The nanobody covers a surface of thioredoxin from Oscillospiraceae where a helix runs alongside neighboring loops. All structures here are computational predictions, and every outcome is calculated from the modelled interface rather than measured.

Target sequence: MIVNLDKNSFKTAIQSEKPILVDFWASWCAPCMMQGEILHQLDEKYPDLQIGKVNVDENRELAMQFRVDSIPTMILFKNNKPLELLIGLRPTDALLELFKKHGASV

Starting nanobody: EVQLVESGGGLVQAGGSLRLFCAASGFTVSDYIMAWLRQAPGKRREWVALIFPRGVTEYADSVKDRFTISRDNAKNTVSLQMNSLKPEDTAIYFCARVDPRNRTLWGQGTQVTVSS

Predicted starting complex, target first:
Amino acid sequence: MIVNLDKNSFKTAIQSEKPILVDFWASWCAPCMMQGEILHQLDEKYPDLQIGKVNVDENRELAMQFRVDSIPTMILFKNNKPLELLIGLRPTDALLELFKKHGASV
Amino acid sequence: EVQLVESGGGLVQAGGSLRLFCAASGFTVSDYIMAWLRQAPGKRREWVALIFPRGVTEYADSVKDRFTISRDNAKNTVSLQMNSLKPEDTAIYFCARVDPRNRTLWGQGTQVTVSS
């Protein structure tokens, strides 16, 4: 499931006992659009994986809080803890490996 | 100077094949994520295929199983084999070097026209 997150929904989403991958993106960022399509394909095949999207132009404070200085950047969270940091575009198999590592059923 | 030059476009009938080439200079293609994108008239530029430094590939759903991205590290080129072409594949095709810290480098594009 892919959800758009803002400051408030982000705080709730990262508390999940299941891993959630949060994608920091912007509409002017071509690699971000590529990553978004890859995430969509992943969600279609594995709809139980939790994916959040944070638009950095609409959520600058949140991007600053996590020191996102280049995009796309993805952070995997579980139980309110950041577990993995991914800077740059990643293929589906790399993302699946991280979900499995942190207890997702895939 | 860093540069990408596309070639191999042309007119082809539906069901036909074309192979596009992208020659890179000023950098090594295997150090970067390389991509093919396309832009049809009046439409946004859309992603087609990616190849990662380690050789993993990804494809847009619309071209999956019909298109193959590959690279030749000795020639410093990236190519796109396009099979079973459809009229909706008609577009300008661009080669790109993807970089998370800098702007994506684009070539000038090569026209592919698929007639019905």

Numbering runs sequentially along each chain, without an antibody scheme. Each variant is made from, and compared with, the best design so far, called the parent.

The first variant, p.Ile33Lys + p.Leu50Trp, is strongly disfavored by the calculation. In the parent, Ile33 of CDR1 and Leu50 of CDR2 both rest against target Leu89, whereas the variant cannot be placed reliably on the target. A charge and a bulky ring could each disturb this nonpolar contact, but their effects are not separated.

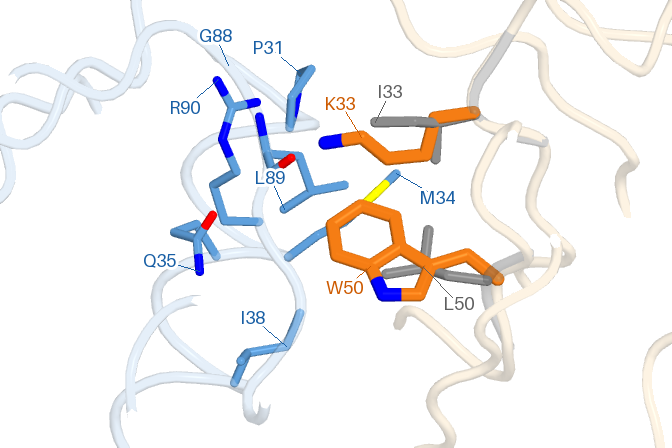
The p.Ile33Lys + p.Leu50Trp variant laid onto the parent's pose, with old side chains gray, new ones orange, and target residues, including Met34 and Leu89, blue. The close-ups each come from a single predicted structure, whose polar contacts are dashed; the description keeps to bonds found in a majority of the models.

With p.Phe52His in CDR2, predicted binding is much weaker. The parent's phenylalanine lies across target Leu89, Arg90 and Pro91, while histidine yields no dependable binding geometry. Its smaller, more polar ring probably covers this loop poorly.

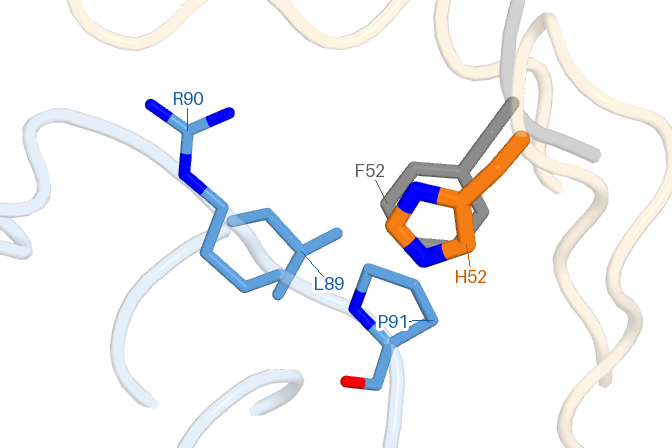
The p.Phe52His replacement beside target Leu89, Arg90 and Pro91.

In CDR3, p.Pro100Glu is predicted to be helpful and is carried forward. Proline sits against target Gly88, while glutamate only grazes target Ile71 and Gly88. These contacts do not explain the gain, though removing proline's backbone constraint may let the loop settle more comfortably.

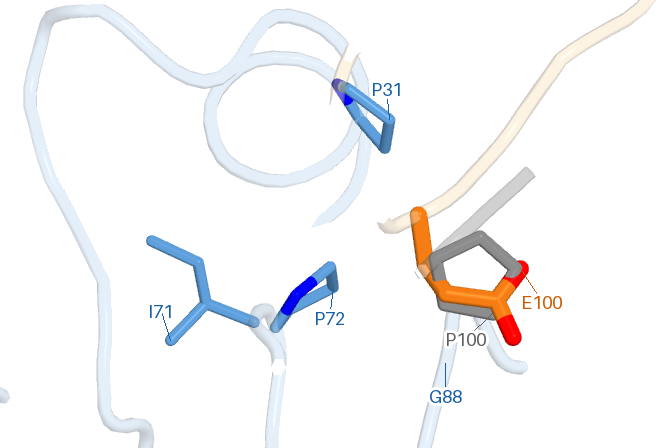
The p.Pro100Glu replacement with target Pro31, Ile71, Pro72 and Gly88.

The calculation heavily disfavors p.Phe52Trp. Phenylalanine's fit along target Leu89, Arg90 and Pro91 gives way to an uncertain placement of the binder. Aromatic character alone seems insufficient, and the larger indole may not fit the space.

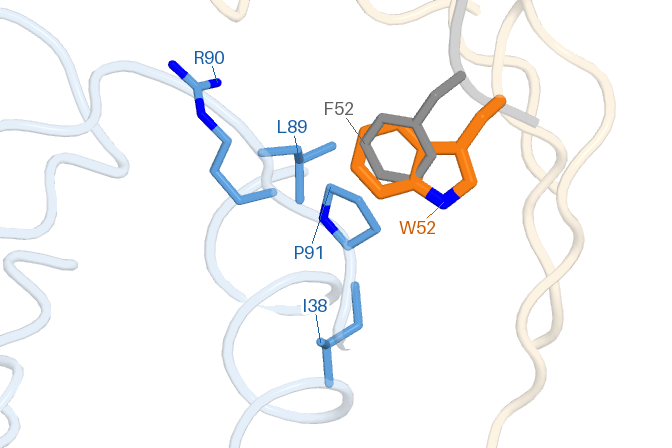
A view of p.Phe52Trp near target Ile38, Leu89, Arg90 and Pro91.

Predicted binding is weaker for the CDR2 pair p.Phe52Tyr + p.Tyr59Phe. Binder Tyr52 still meets target Arg90 and Pro91 but loses Leu89. Position 59 keeps its hydrogen bond to target Gln41, which uses the binder's backbone. Elsewhere, binder Leu50 loses target Met34, and binder Val56 loses target Pro91. The added hydroxyl at 52 may shift the loop, although neither replacement is tested alone.

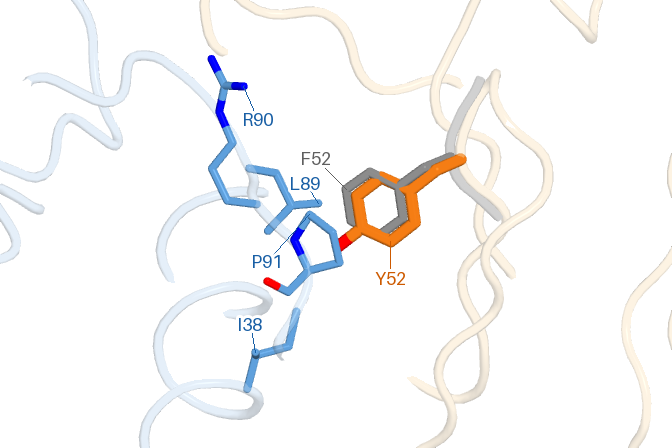
The p.Phe52Tyr replacement among target Ile38, Leu89, Arg90 and Pro91.

Also in CDR2, p.Glu58Leu is predicted to be very harmful. The parent's glutamate leans on target Ile38 and Pro91 and hydrogen-bonds to both the backbone and side chain of target Thr92. With leucine, the complex cannot be modelled with confidence, plausibly because a hydrocarbon side chain makes neither bond.

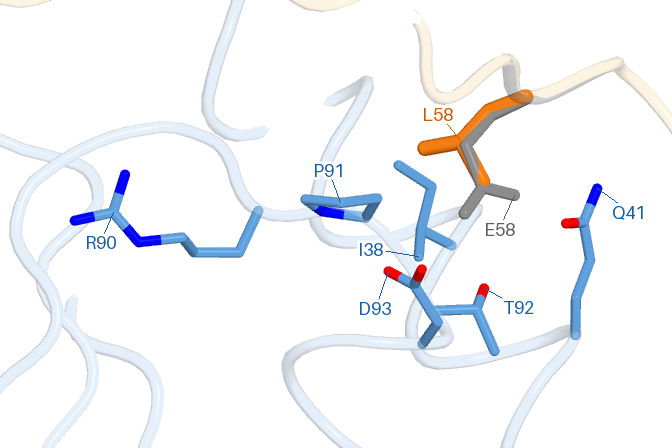
The p.Glu58Leu variant laid onto the parent's pose, near target Ile38, Gln41, Pro91 and Thr92.

The CDR3 replacement p.Val98His makes predicted binding far weaker. Valine contacts target Pro31 and Met34, whereas histidine contacts Pro31 and Leu89. All these partners are nonpolar, so the cost may come from pushing a larger, polar ring among them without a hydrogen-bond partner.

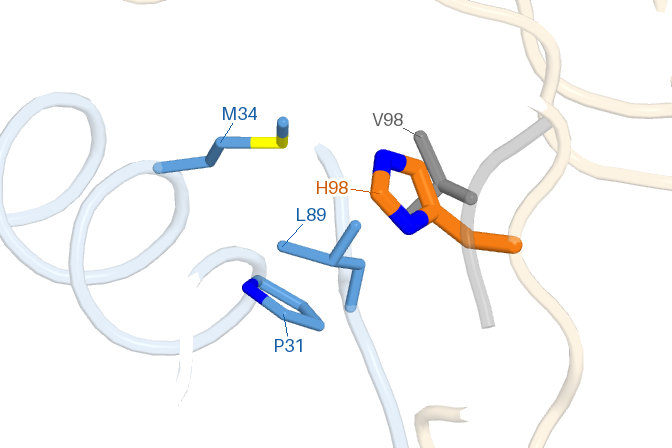
The p.Val98His replacement with target Pro31, Met34 and Leu89.

Together, p.Val56Ile + p.Glu58Phe in CDR2 are sharply disfavored. The parent has Val56 against target Pro91 and Glu58 bonded to target Thr92, but the variant has no trustworthy arrangement to inspect. Losing the carboxylate is a likely cause, given the result with leucine at 58. The contribution of isoleucine remains unknown.

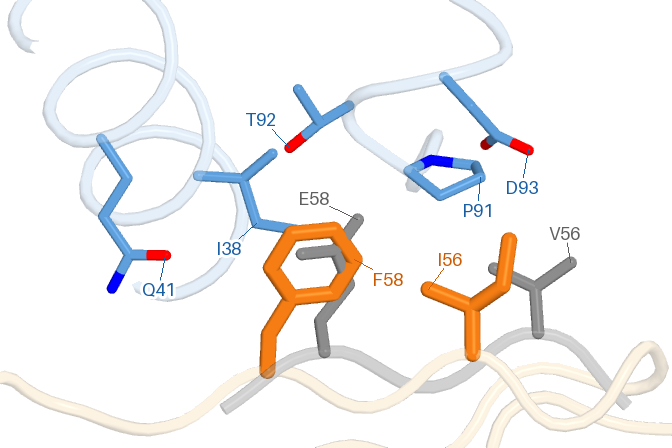
A view of p.Val56Ile + p.Glu58Phe beside target Ile38, Gln41, Pro91 and Thr92.

The calculation favors p.Arg54Glu + p.Glu100His, which becomes the parent. Position 54 in CDR2 has no persistent target contact with either side chain. At 100, glutamate's faint contacts with target Ile71 and Gly88 disappear, and histidine forms no steady ones. Altered charge distribution or loop preferences might contribute, but the contacts offer no explanation, and neither replacement can take the credit alone.

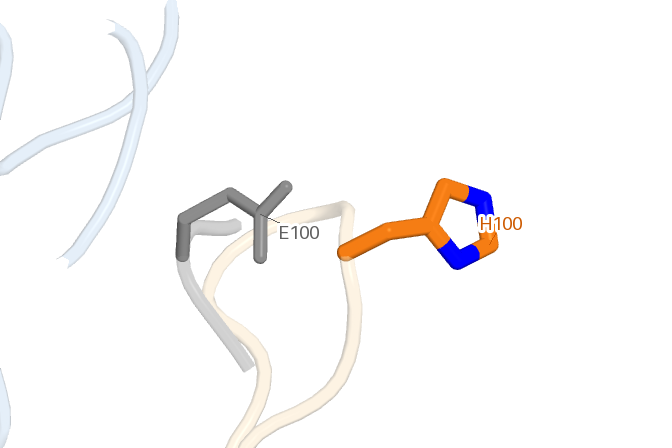
The p.Glu100His replacement, with the old binder laid onto the new pose and no target residue close enough to draw.

In CDR3, p.Arg101Ile is predicted to be harmful. Arginine merely brushes target Ser70, while isoleucine reaches target Cys29 and forms a backbone-to-backbone hydrogen bond with target Ile71. However, the binder's neighboring Asn102 loses both its packing against Ile71 and its hydrogen bond to that residue's backbone. The local gain apparently costs more next door.

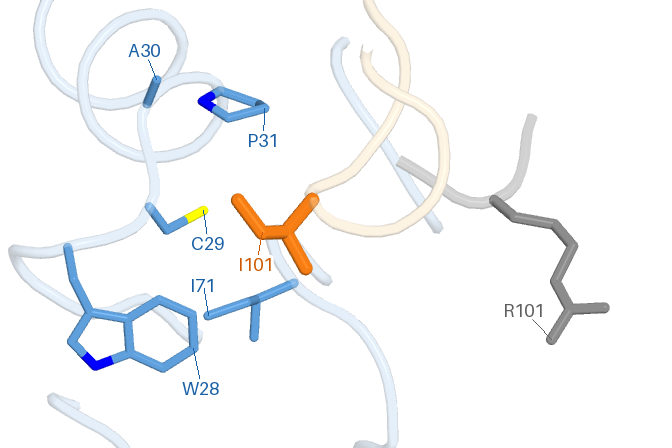
The p.Arg101Ile replacement near target Trp28, Cys29 and Ile71, with the old binder laid onto the new pose.

Predicted binding is stronger with p.Thr104Val in CDR3, and this variant becomes the parent. Threonine hardly reaches target Pro31, whereas valine settles against it. Exchanging a hydroxyl for a methyl group preserves the branched shape and probably gives the proline ring a better nonpolar partner.

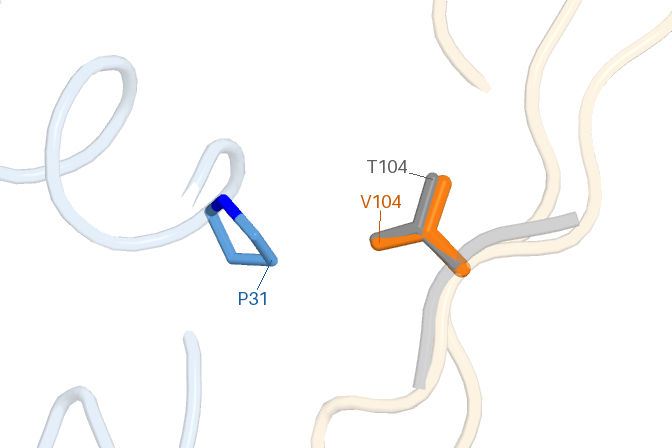
The p.Thr104Val replacement next to target Pro31.

The pair p.Ile33Val + p.His100Arg is predicted to be harmless but brings no clear gain, so the parent stays. Valine retains isoleucine's contact with target Leu89. At 100, histidine and arginine each only skim target Ile87 in this comparison, and the binder's framework Asp61 loses its packing against target Gln41. Both replacements appear tolerated, at least together.

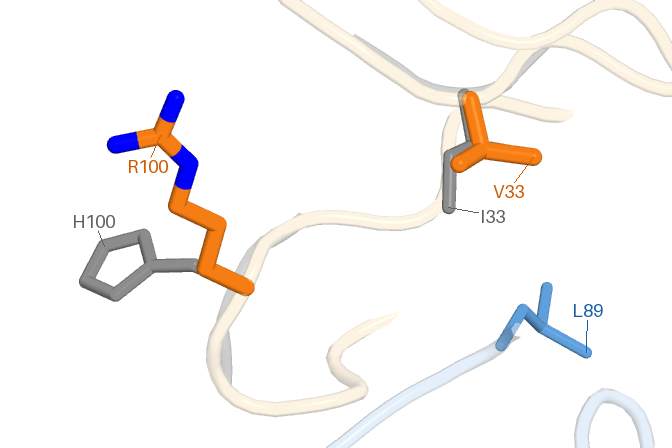
A view of p.Ile33Val + p.His100Arg with target Leu89.

For p.Phe52Ser, the calculation is strongly unfavorable. The ring spanning target Leu89, Arg90 and Pro91 is gone, and the binder's position becomes uncertain. Serine is presumably too short and polar to cover that surface.

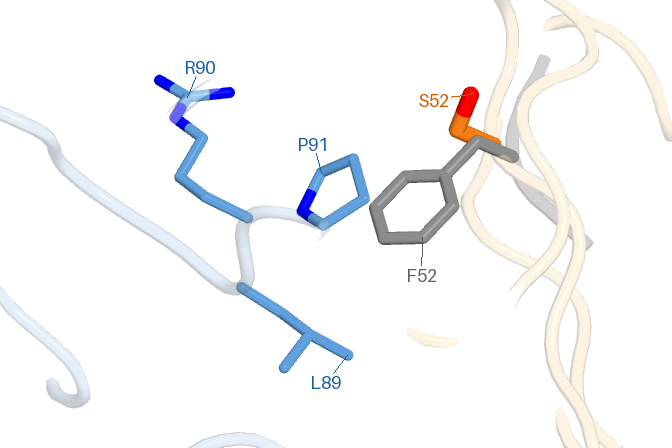
The p.Phe52Ser replacement alongside target Leu89, Arg90 and Pro91.

Predicted binding weakens with p.Val56Gly. Valine touches target Pro91, while glycine makes no lasting target contact. The loss of this small hydrophobic contact, perhaps with added flexibility in CDR2, is a reasonable explanation.

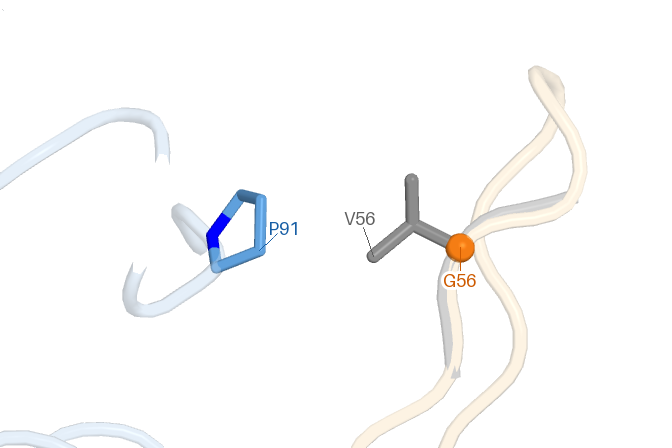
The p.Val56Gly replacement beside target Pro91.

The replacement p.Phe52Ala is predicted to be severely harmful. Alanine holds none of phenylalanine's contacts with target Leu89, Arg90 and Pro91. Binder Leu50 and Val56 also lose target Met34 and Pro91, respectively, and binder Val98 shifts from target Leu89 to Met34. Binder Asp61 comes close to the like-charged target Glu37. The phenyl ring thus seems to help seat the wider interface.

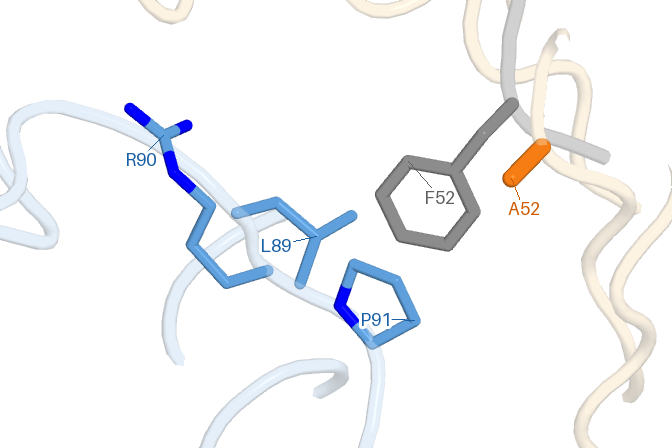
A view of p.Phe52Ala with target Leu89, Arg90 and Pro91.

With p.Phe52Leu, predicted binding is far weaker. Leucine keeps target Pro91 but misses Leu89 and Arg90. Binder Leu50 loses target Met34, and binder Glu58 trades packing against target Ile38 for Thr92. Binder Asp61 now bonds to target Gln41 through its backbone instead of its side chain. Hydrophobicity apparently cannot substitute for the flat ring's shape and reach.

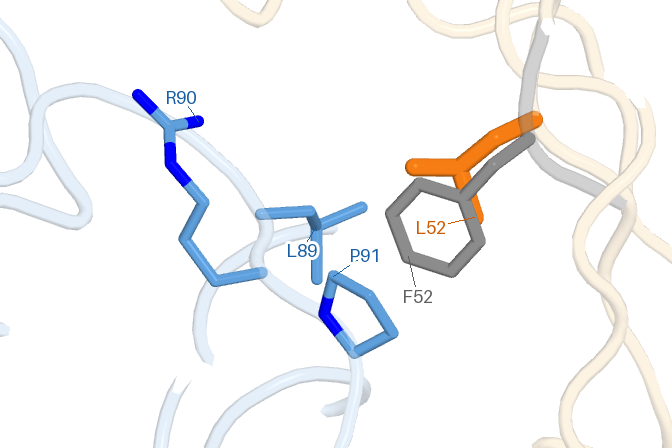
The p.Phe52Leu replacement near target Leu89, Arg90 and Pro91.

The best design overall carries p.Arg54Glu + p.Pro100His + p.Thr104Val. The calculation strongly favors it over the start, and its interface is predicted with confidence.

Final nanobody: EVQLVESGGGLVQAGGSLRLFCAASGFTVSDYIMAWLRQAPGKRREWVALIFPEGVTEYADSVKDRFTISRDNAKNTVSLQMNSLKPEDTAIYFCARVDHRNRVLWGQGTQVTVSS

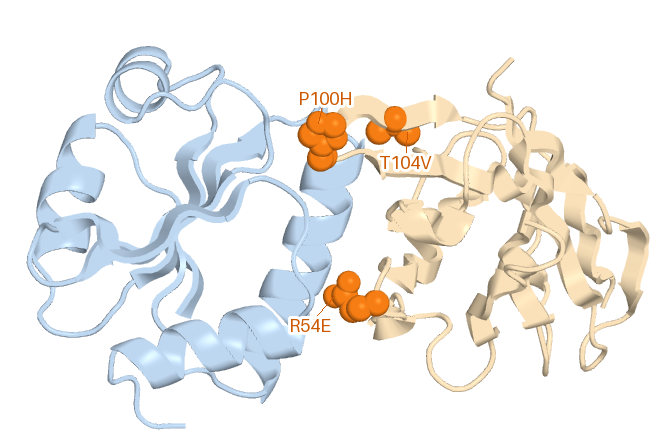
The whole final complex, with the target pale blue, the binder pale orange, and side chains that differ from the start as orange spheres.

The predictions favor a binder that fits nonpolar side chains closely over target Pro31, Met34, Leu89 and Pro91. In CDR2, this means phenylalanine at 52, supported by Leu50 and Val56, with Glu58 supplying hydrogen bonds to target Thr92. Compact aliphatic residues suit the other nonpolar sites: isoleucine or probably valine at binder position 33, and valine at 98 and 104. Binder Glu54 and His100 are favored as a pair, despite little direct contact.

In the final model, binder Ala35, Leu37 and Trp47 also surround target Met34, and binder Trp106 meets target Ala30. Binder Asn102 hydrogen-bonds to the target loop from Ser70 to Pro72, while binder Asp61 and the backbone of Tyr59 bond to target Gln41. No variant isolates these positions, so their side-chain preferences remain open.

The predictions argue against changing the size or polarity of the ring at binder position 52, making 58 hydrophobic, placing histidine at 98, removing the side chain at 56, or combining charge at 33 with bulk at 50. They also discourage gaining a CDR3 contact at the expense of those made by binder Asn102.